# Side-chain replacements in a nanobody against RecX

The target, regulatory protein RecX from Pasteurellaceae: MSGKNWQSDRRFTENYLHYRSQKGYGLNRIKQELFQLKGISSEIVEDVLAEMDIDWFEIAHSVLRKKFPHYAQEQDFKMKQKIWRYMLSHGFQSEEFADLVGSGENEFY

The starting nanobody: QVQLQESGGGLVQPGGSLRLSCAASGDTSGIYIVGWYRQAPGHQRELVAVKLDEDGSLYTESVKGRFTISRDNARKMVYLQMNSLKPEDTAVYYCNALVLPPDGSYSDNDRYWGQGTQVTVSS

Co-folded model of the target and the binder:
């Protein structure tokens, strides 16, 4: 572990993870932001995350309900593509939301 | 495009206070994270404070409790109130803005920097 004040970086990472996850961002986006802001590696983020209790599936579900309140009944392929692009760009992994989009196609792909 | 201009630096005695200001101009509607960085001679630029949104602020450990970042969106201003200044705080301070592109991707081209303002803490 290289860098000045690595313990301070871990505390910063913990606070950042808590704050951003509660604002509806997924882990992949948060990792990108931490690297840009402070050069914090994904390995440090994973080490810190292991000590936290963040339910990424619940966060993804909350975001889907708020942004796409009819996601479970959606039949339009273009709308489903929009939902997928939105969730991925906000840092969620496909396994966190694919089952929730409510399409037999997403369940089989 | 975003332009940032710092002001408020200067010479101050240990224990003193300064308030840095950063004026943002141009297309400021996309700014979503603002921050202050500093660079001392012979050192790399380091993060001091970030303002994540309306109510989120994070600080590097060495300034926590002494510095306060704030943002006034109506005036398009970012501030750094620096109290209990120490000689170790001597540096050029830079304002930084992170702009979220319309498609949500993040890249180095979406960061903007000011010119810097010198803070010197000396007895």
């Amino acid at each position: 572990m290289s860098g000045k004040n690595w313990q301070s970086d871990r505390r910063f990472t913990e606070n950042y993870l808590h704050y951003r996850s509660q604002k509806g961002y997924g882990l992949n986006r948060i990792k990108q932001e931490l690297f840009q802001l402070k050069g914090i590696s994904s390995e440090i983020v994973e080490d810190v995350l292991a000590e936290m209790d963040i339910d990424w599936f619940e966060i993804a579900h909350s975001v889907l309900r708020k942004k796409f309140p009819h996601y479970a009944q959606e039949q339009d392929f273009k709308m489903k593509q929009k939902i997928w692009r939105y969730m991925l760009s906000h840092g969620f992994q496909s396994e966190e939301f694919a089952d929730l989009v409510g399409s037999g196609e997403n369940e089989f792909y | 495009q975003v332009q940032l201009q710092e002001s408020g630096g200067g010479l101050v005695q240990p224990g003193g206070s300064l308030r840095l200001s950063c004026a943002a101009s141009g297309d400021t509607s996309g700014i979503y994270i603002v921050g202050w960085y500093r660079q001392a001679p012979g050192h790399q630029r380091e993060l001091v404070a970030v303002k994540l949104d309306e109510d989120g602020s994070l600080y590097t450990e060495s300034v926590k409790g002494r510095f306060t970042i704030s943002r006034d969106n109506a005036r398009k201003m970012v501030y750094l109130q620096m109290n209990s200044l120490k000689p170790e705080d001597t540096a050029v301070y830079y304002c930084n803005a992170l702009v979220l592109p319309p498609d949500g991707s993040y890249s180095d081209n979406d960061r903007y920097w000011g010119q810097g303002t010198q803070v010197t803490v000396s007895s």

Residues are numbered sequentially along each chain, without an antibody numbering scheme. All structures and binding effects here are model predictions, and experiments might show otherwise.

The site is mostly helical. Binder L47, V50, L52 and L58 cover a patch formed by target F12, Y16, Y19 and L37, close to the basic R20, K23 and R29. The binder's CDR3 loop meets target R29 and Q36.

## D53→E

Binder D53, in CDR2, hydrogen-bonds to target Y19 and forms a salt bridge with K23. According to the prediction, D53→E makes the binder no better or worse at holding the target. The longer acid pairs with target R20 instead, apparently an even trade, and D53 stays.

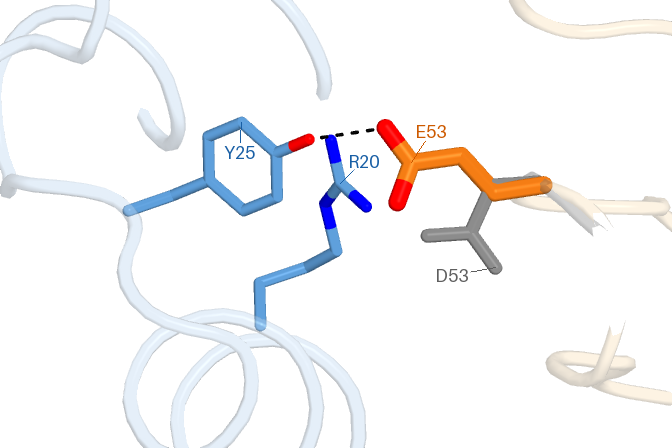
D53→E with target R20 and Y25; close-ups show old side chains in gray, new ones in orange and target residues in blue. These views use one predicted model apiece and draw its polar contacts as dashes; the text goes by what most predictions agree on, which may be fewer bonds.

## S105→D

Binder S105, in CDR3, has no lasting contact with the target. S105→D likely favors complex formation, and this mutant becomes the best design so far. D105 makes no stable contact either, but binder Y106 now reaches target G91, and binder N109 reaches Q36. The aspartate may act indirectly, by settling the loop.

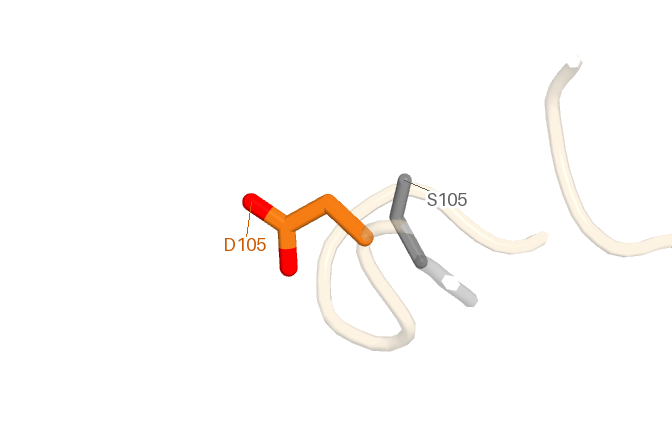
S105→D, with no target residue near enough to draw.

## V50→I

Binder V50, in CDR2, sits against target F12 and L37. In the model, V50→I appears to compromise binding, so valine stays. No reliable placement emerges for the mutant. Isoleucine adds only a methylene group, which suggests that this hydrophobic spot has little spare room.

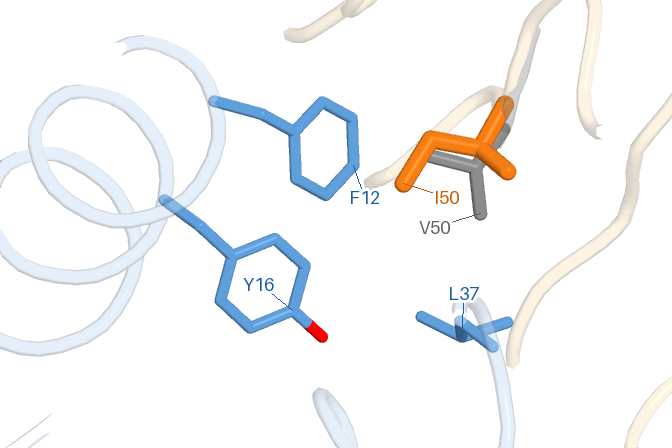
V50→I with target F12, Y16 and L37.

## G56→V

Binder G56, in CDR2, hydrogen-bonds through its backbone to target Y19. Once G56→V is introduced, the nanobody is predicted to be a weaker binder, and glycine is kept. Valine leans on Y19 without that bond, and binder N109 loses its hydrogen bond to target Q36. Either loss could contribute.

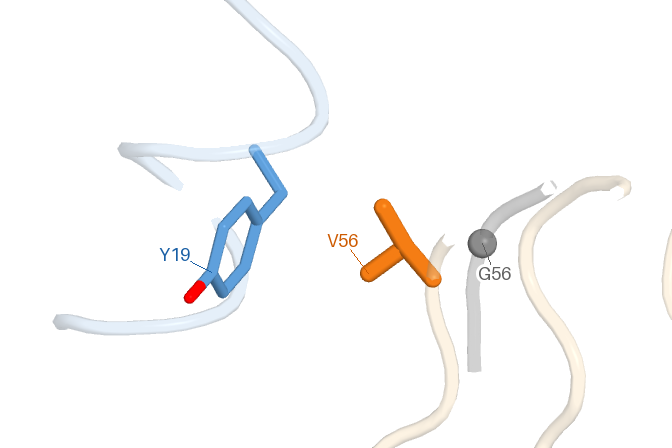
G56→V with target Y19.

## Y106→K

Binder Y106, in CDR3, lies against target N28, R29, Q32, S89 and G91. With Y106→K in place, predicted binding falls, and the replacement is dropped. Lysine finds no stable partner. A flexible, positive chain is probably a poor substitute for a broad ring beside target R29.

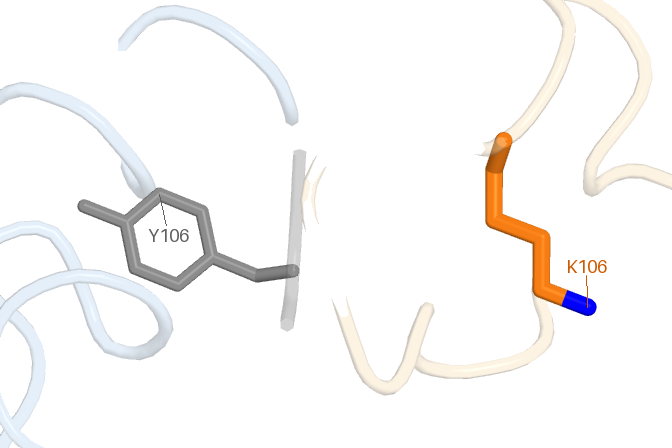
Y106→K, with no target residue near enough to draw.

## Y106→Q

The same tyrosine, spanning target N28, R29, Q32, S89 and G91, now becomes a neutral amide. The computed consequence for complex formation is a loss, so Y106 stays. Glutamine only grazes target Q32. Since it carries no charge, the missing ring is the likelier problem in both mutants.

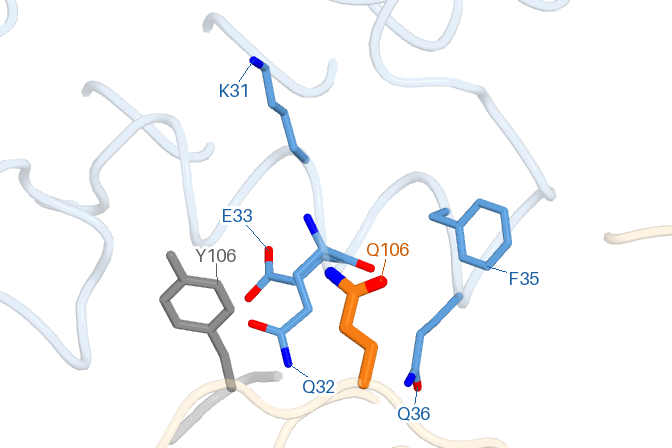
Y106→Q with target K31, Q32, E33, F35 and Q36.

## G56→N

Here binder G56, with its backbone bond to target Y19, receives a polar side chain. The prediction is that G56→N makes the binder much worse at holding the target, and it is set aside. The model cannot place this mutant with confidence, leaving no contacts to explain the drop.

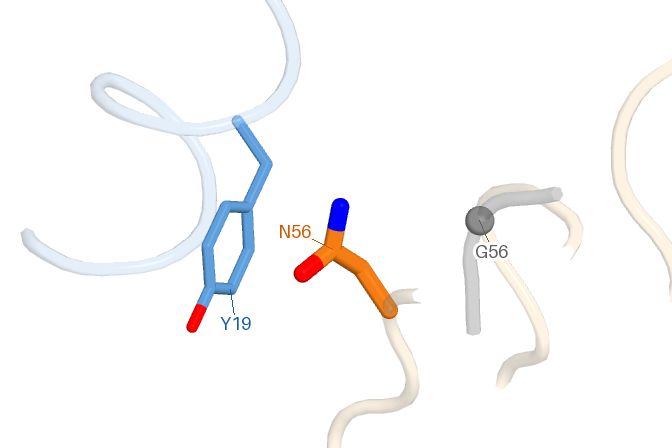
G56→N with target Y19.

## Y32→W

Binder Y32, in CDR1, only brushes target R29, E33 and Q36 in the best design so far. Y32→W likely disfavors complex formation strongly, so tyrosine remains. No trustworthy complex is obtained. The larger indole may not fit among these polar side chains.

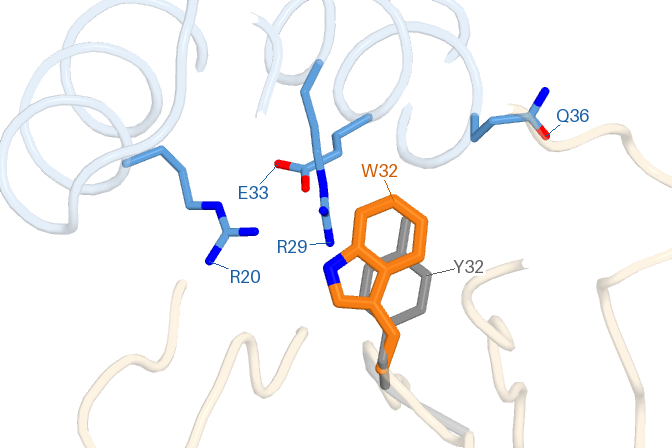
Y32→W with target R20, R29, E33 and Q36.

## E54→D

Binder E54, in CDR2, has no consistent partner on the target. In the calculation, E54→D appears to boost binding, and it is carried forward alongside D105.

D54 hydrogen-bonds to target Y19, rests against Y19 and K23, and forms a salt bridge with R20. Binder D53 gives up its bond to Y19 but pairs with target R20 and R29. As the charge is unchanged, the gain probably comes from the shorter side chain positioning the acids better against this basic patch.

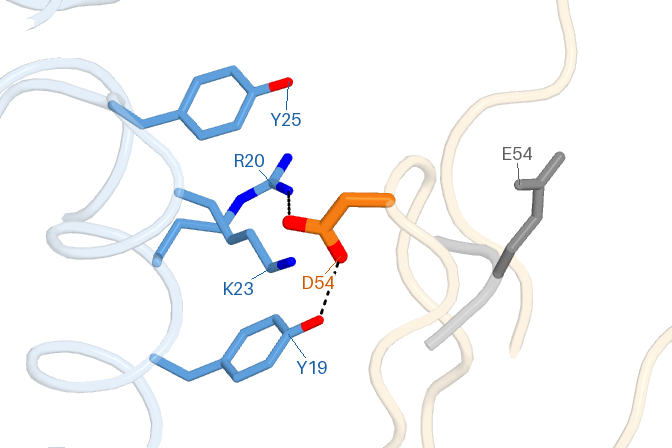
E54→D with target Y19, R20, K23 and Y25.

## D53→K, D54→L and R111→Q

Binder D53 and D54 engage target Y19, R20, K23, Y25 and R29 between them, while binder R111, in CDR3, hydrogen-bonds to the backbone of target Q36. Once all three are replaced, the nanobody is expected to be a far weaker binder, and none of the replacements is kept. It has no dependable docked position. Removing acids and adding a lysine beside arginines is a plausible cause, but the individual effects cannot be separated.

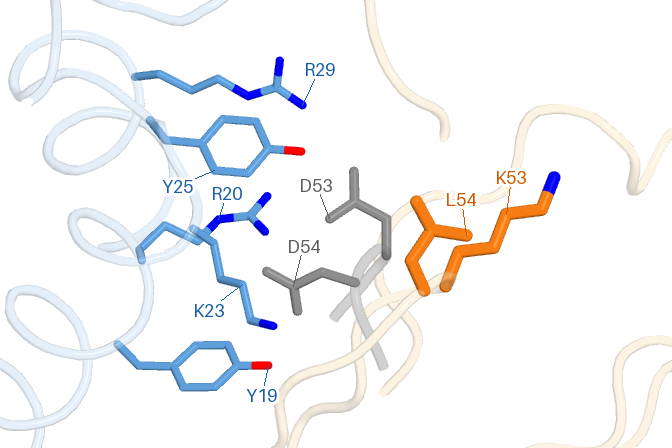
D53→K and D54→L with target Y19, R20, K23, Y25 and R29.

## L52→G, L58→W and Y106→L

In CDR2, binder L52 touches target Y16 and Y19, and binder L58 touches F12 and Y16. Binder Y106 covers the patch around target Q32. With these replacements in place, modelled binding falls sharply, and the mutant is discarded. Its placement is uncertain. Glycine removes hydrophobic surface, tryptophan adds bulk and leucine lacks the ring, so any of them could be responsible.

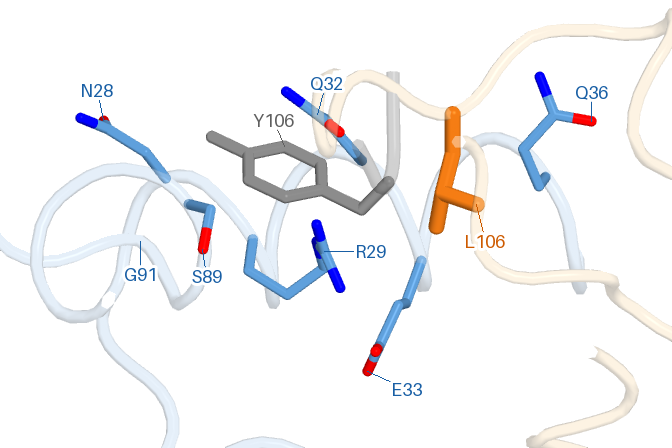
Y106→L with target N28, R29, Q32, E33, Q36, S89 and G91.

## L52→V, G56→K and S107→R

Binder L52 rests on target Y16 and Y19, binder G56 bonds to Y19, and binder S107, in CDR3, skims target Q32. The predicted consequence of the three replacements is a gain, making this the best design so far.

V52 keeps both tyrosine contacts and adds target R20, K56 lies along Y19, and R107 still only skims Q32. Binder D53 trades its salt bridges for a hydrogen bond to Y19, while D54 loses its own bond to that ring. Better packing around Y19 may explain the gain, though no single replacement can be credited. Position 56 evidently can carry a side chain in this setting.

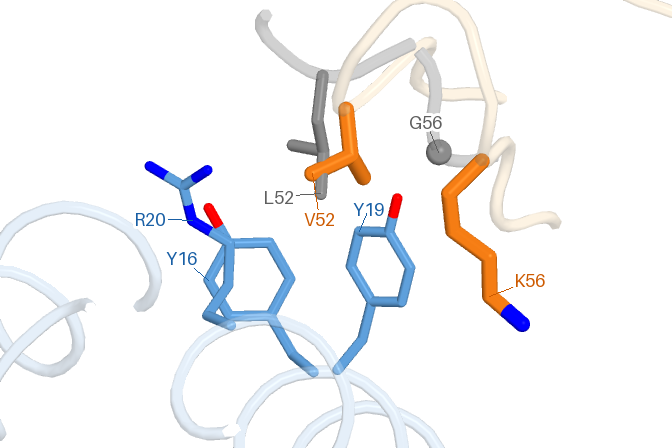
L52→V and G56→K with target Y16, Y19 and R20.

## Y32→H

Binder Y32 now lightly touches target R20, R29 and E33. According to the prediction, Y32→H makes the binder worse at holding the target, so it is not adopted. Histidine makes the same light contacts, but binder V50 loses target L37 and binder V52 loses Y16. The cost may be indirect, through looser CDR2 packing.

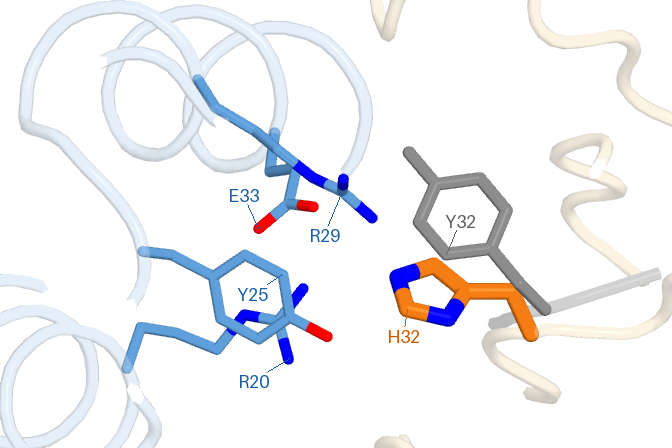
Y32→H with target R20, Y25, R29 and E33.

## S57→T, L58→F and N109→S

Binder S57, in CDR2, has no regular target contact, binder L58 lies against target F12 and Y16, and binder N109 hydrogen-bonds to target Q36. Together these replacements likely disfavor complex formation heavily, and all are dropped.

The nanobody shifts on the target. F58 moves to target L37 and K38, T57 grazes L37, and S109 grazes Q32. Binder Y37 and L47 lose their framework contacts. The bulkier F58 may force the move, but it is not tested alone.

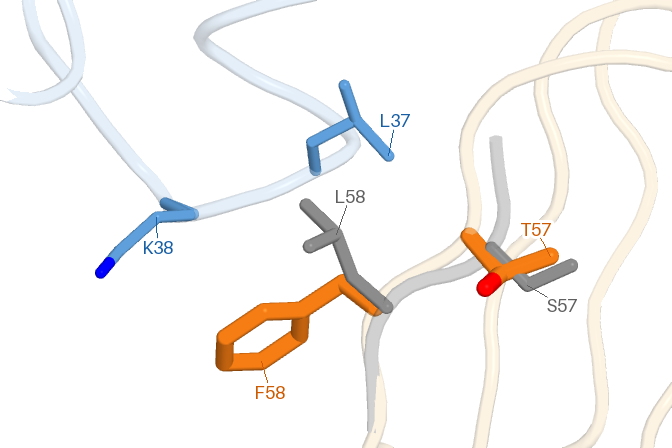
S57→T and L58→F with target L37 and K38.

## D53→E with D54 present

In the best design so far, binder D53 touches and hydrogen-bonds to target Y19. In the model, D53→E again appears to be neutral, so aspartate stays. E53 forms salt bridges with target R20 and R29 and bonds to Y25, while binder V52 loses target Y16 and binder L98 loses L37. The added charge pairs may simply offset the lost packing.

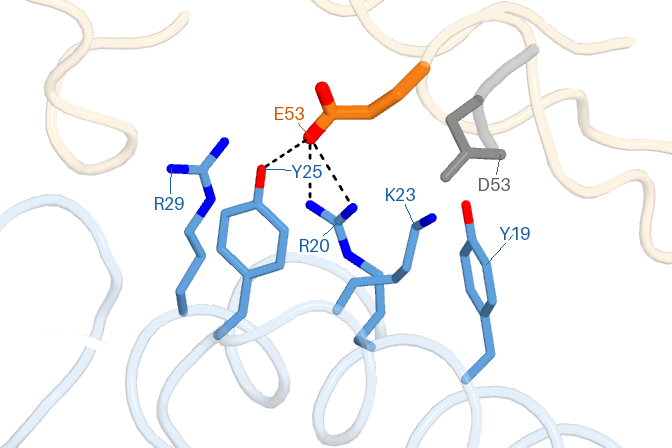
D53→E with target Y19, R20, K23, Y25 and R29.

## R111→H

Binder R111 still hydrogen-bonds to the backbone of target Q36. Once R111→H is introduced, the nanobody is predicted to be a much weaker binder, and arginine is retained. No convincing binding mode is found. Histidine is probably too short to reach that backbone.

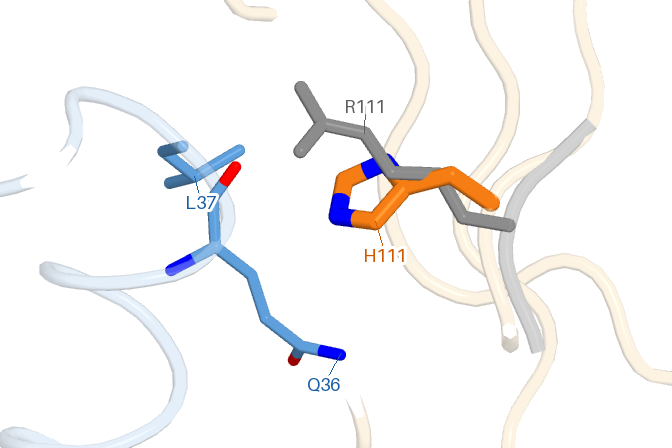
R111→H with target Q36 and L37.

## What this target wants from a binder

The best design overall carries L52→V, E54→D, G56→K, S105→D and S107→R. Its interface is modelled with confidence, and it is predicted to bind far better than the starting nanobody.

Its sequence: QVQLQESGGGLVQPGGSLRLSCAASGDTSGIYIVGWYRQAPGHQRELVAVKVDDDKSLYTESVKGRFTISRDNARKMVYLQMNSLKPEDTAVYYCNALVLPPDGDYRDNDRYWGQGTQVTVSS

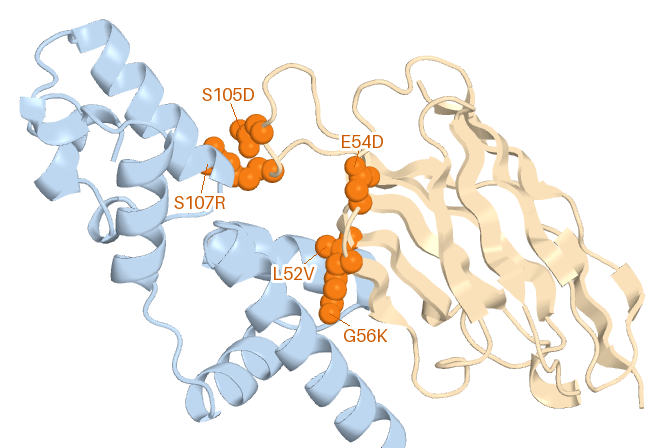
The final complex, with the target in pale blue, the binder in pale orange and the replaced side chains as orange spheres.

The predictions favor modest aliphatic side chains over target F12, Y16, Y19 and L37, supplied by binder I33, L47, V50, V52 and L58. Around target Y19 and its basic neighbors, they favor acids: either one at binder position 53, and aspartate over glutamate at 54, although D54 has no clear contact in the final model.

In CDR3, they favor tyrosine at 106, against target N28, R29, Q32, S89 and G91, and arginine at 111, reaching the backbone of target Q36. Binder N109 also bonds to Q36, and aspartate at 105 seems to help indirectly. From the framework, binder Y37 bonds to the backbone of target L37, and binder E61 pairs with target R11.

The predictions argue against extra bulk at binder position 50, tryptophan or histidine at 32, valine or asparagine at 56, and losing Y106 or R111. Larger rings at 58 and removal of the CDR2 acids also look unfavorable, though they are tested only alongside other replacements.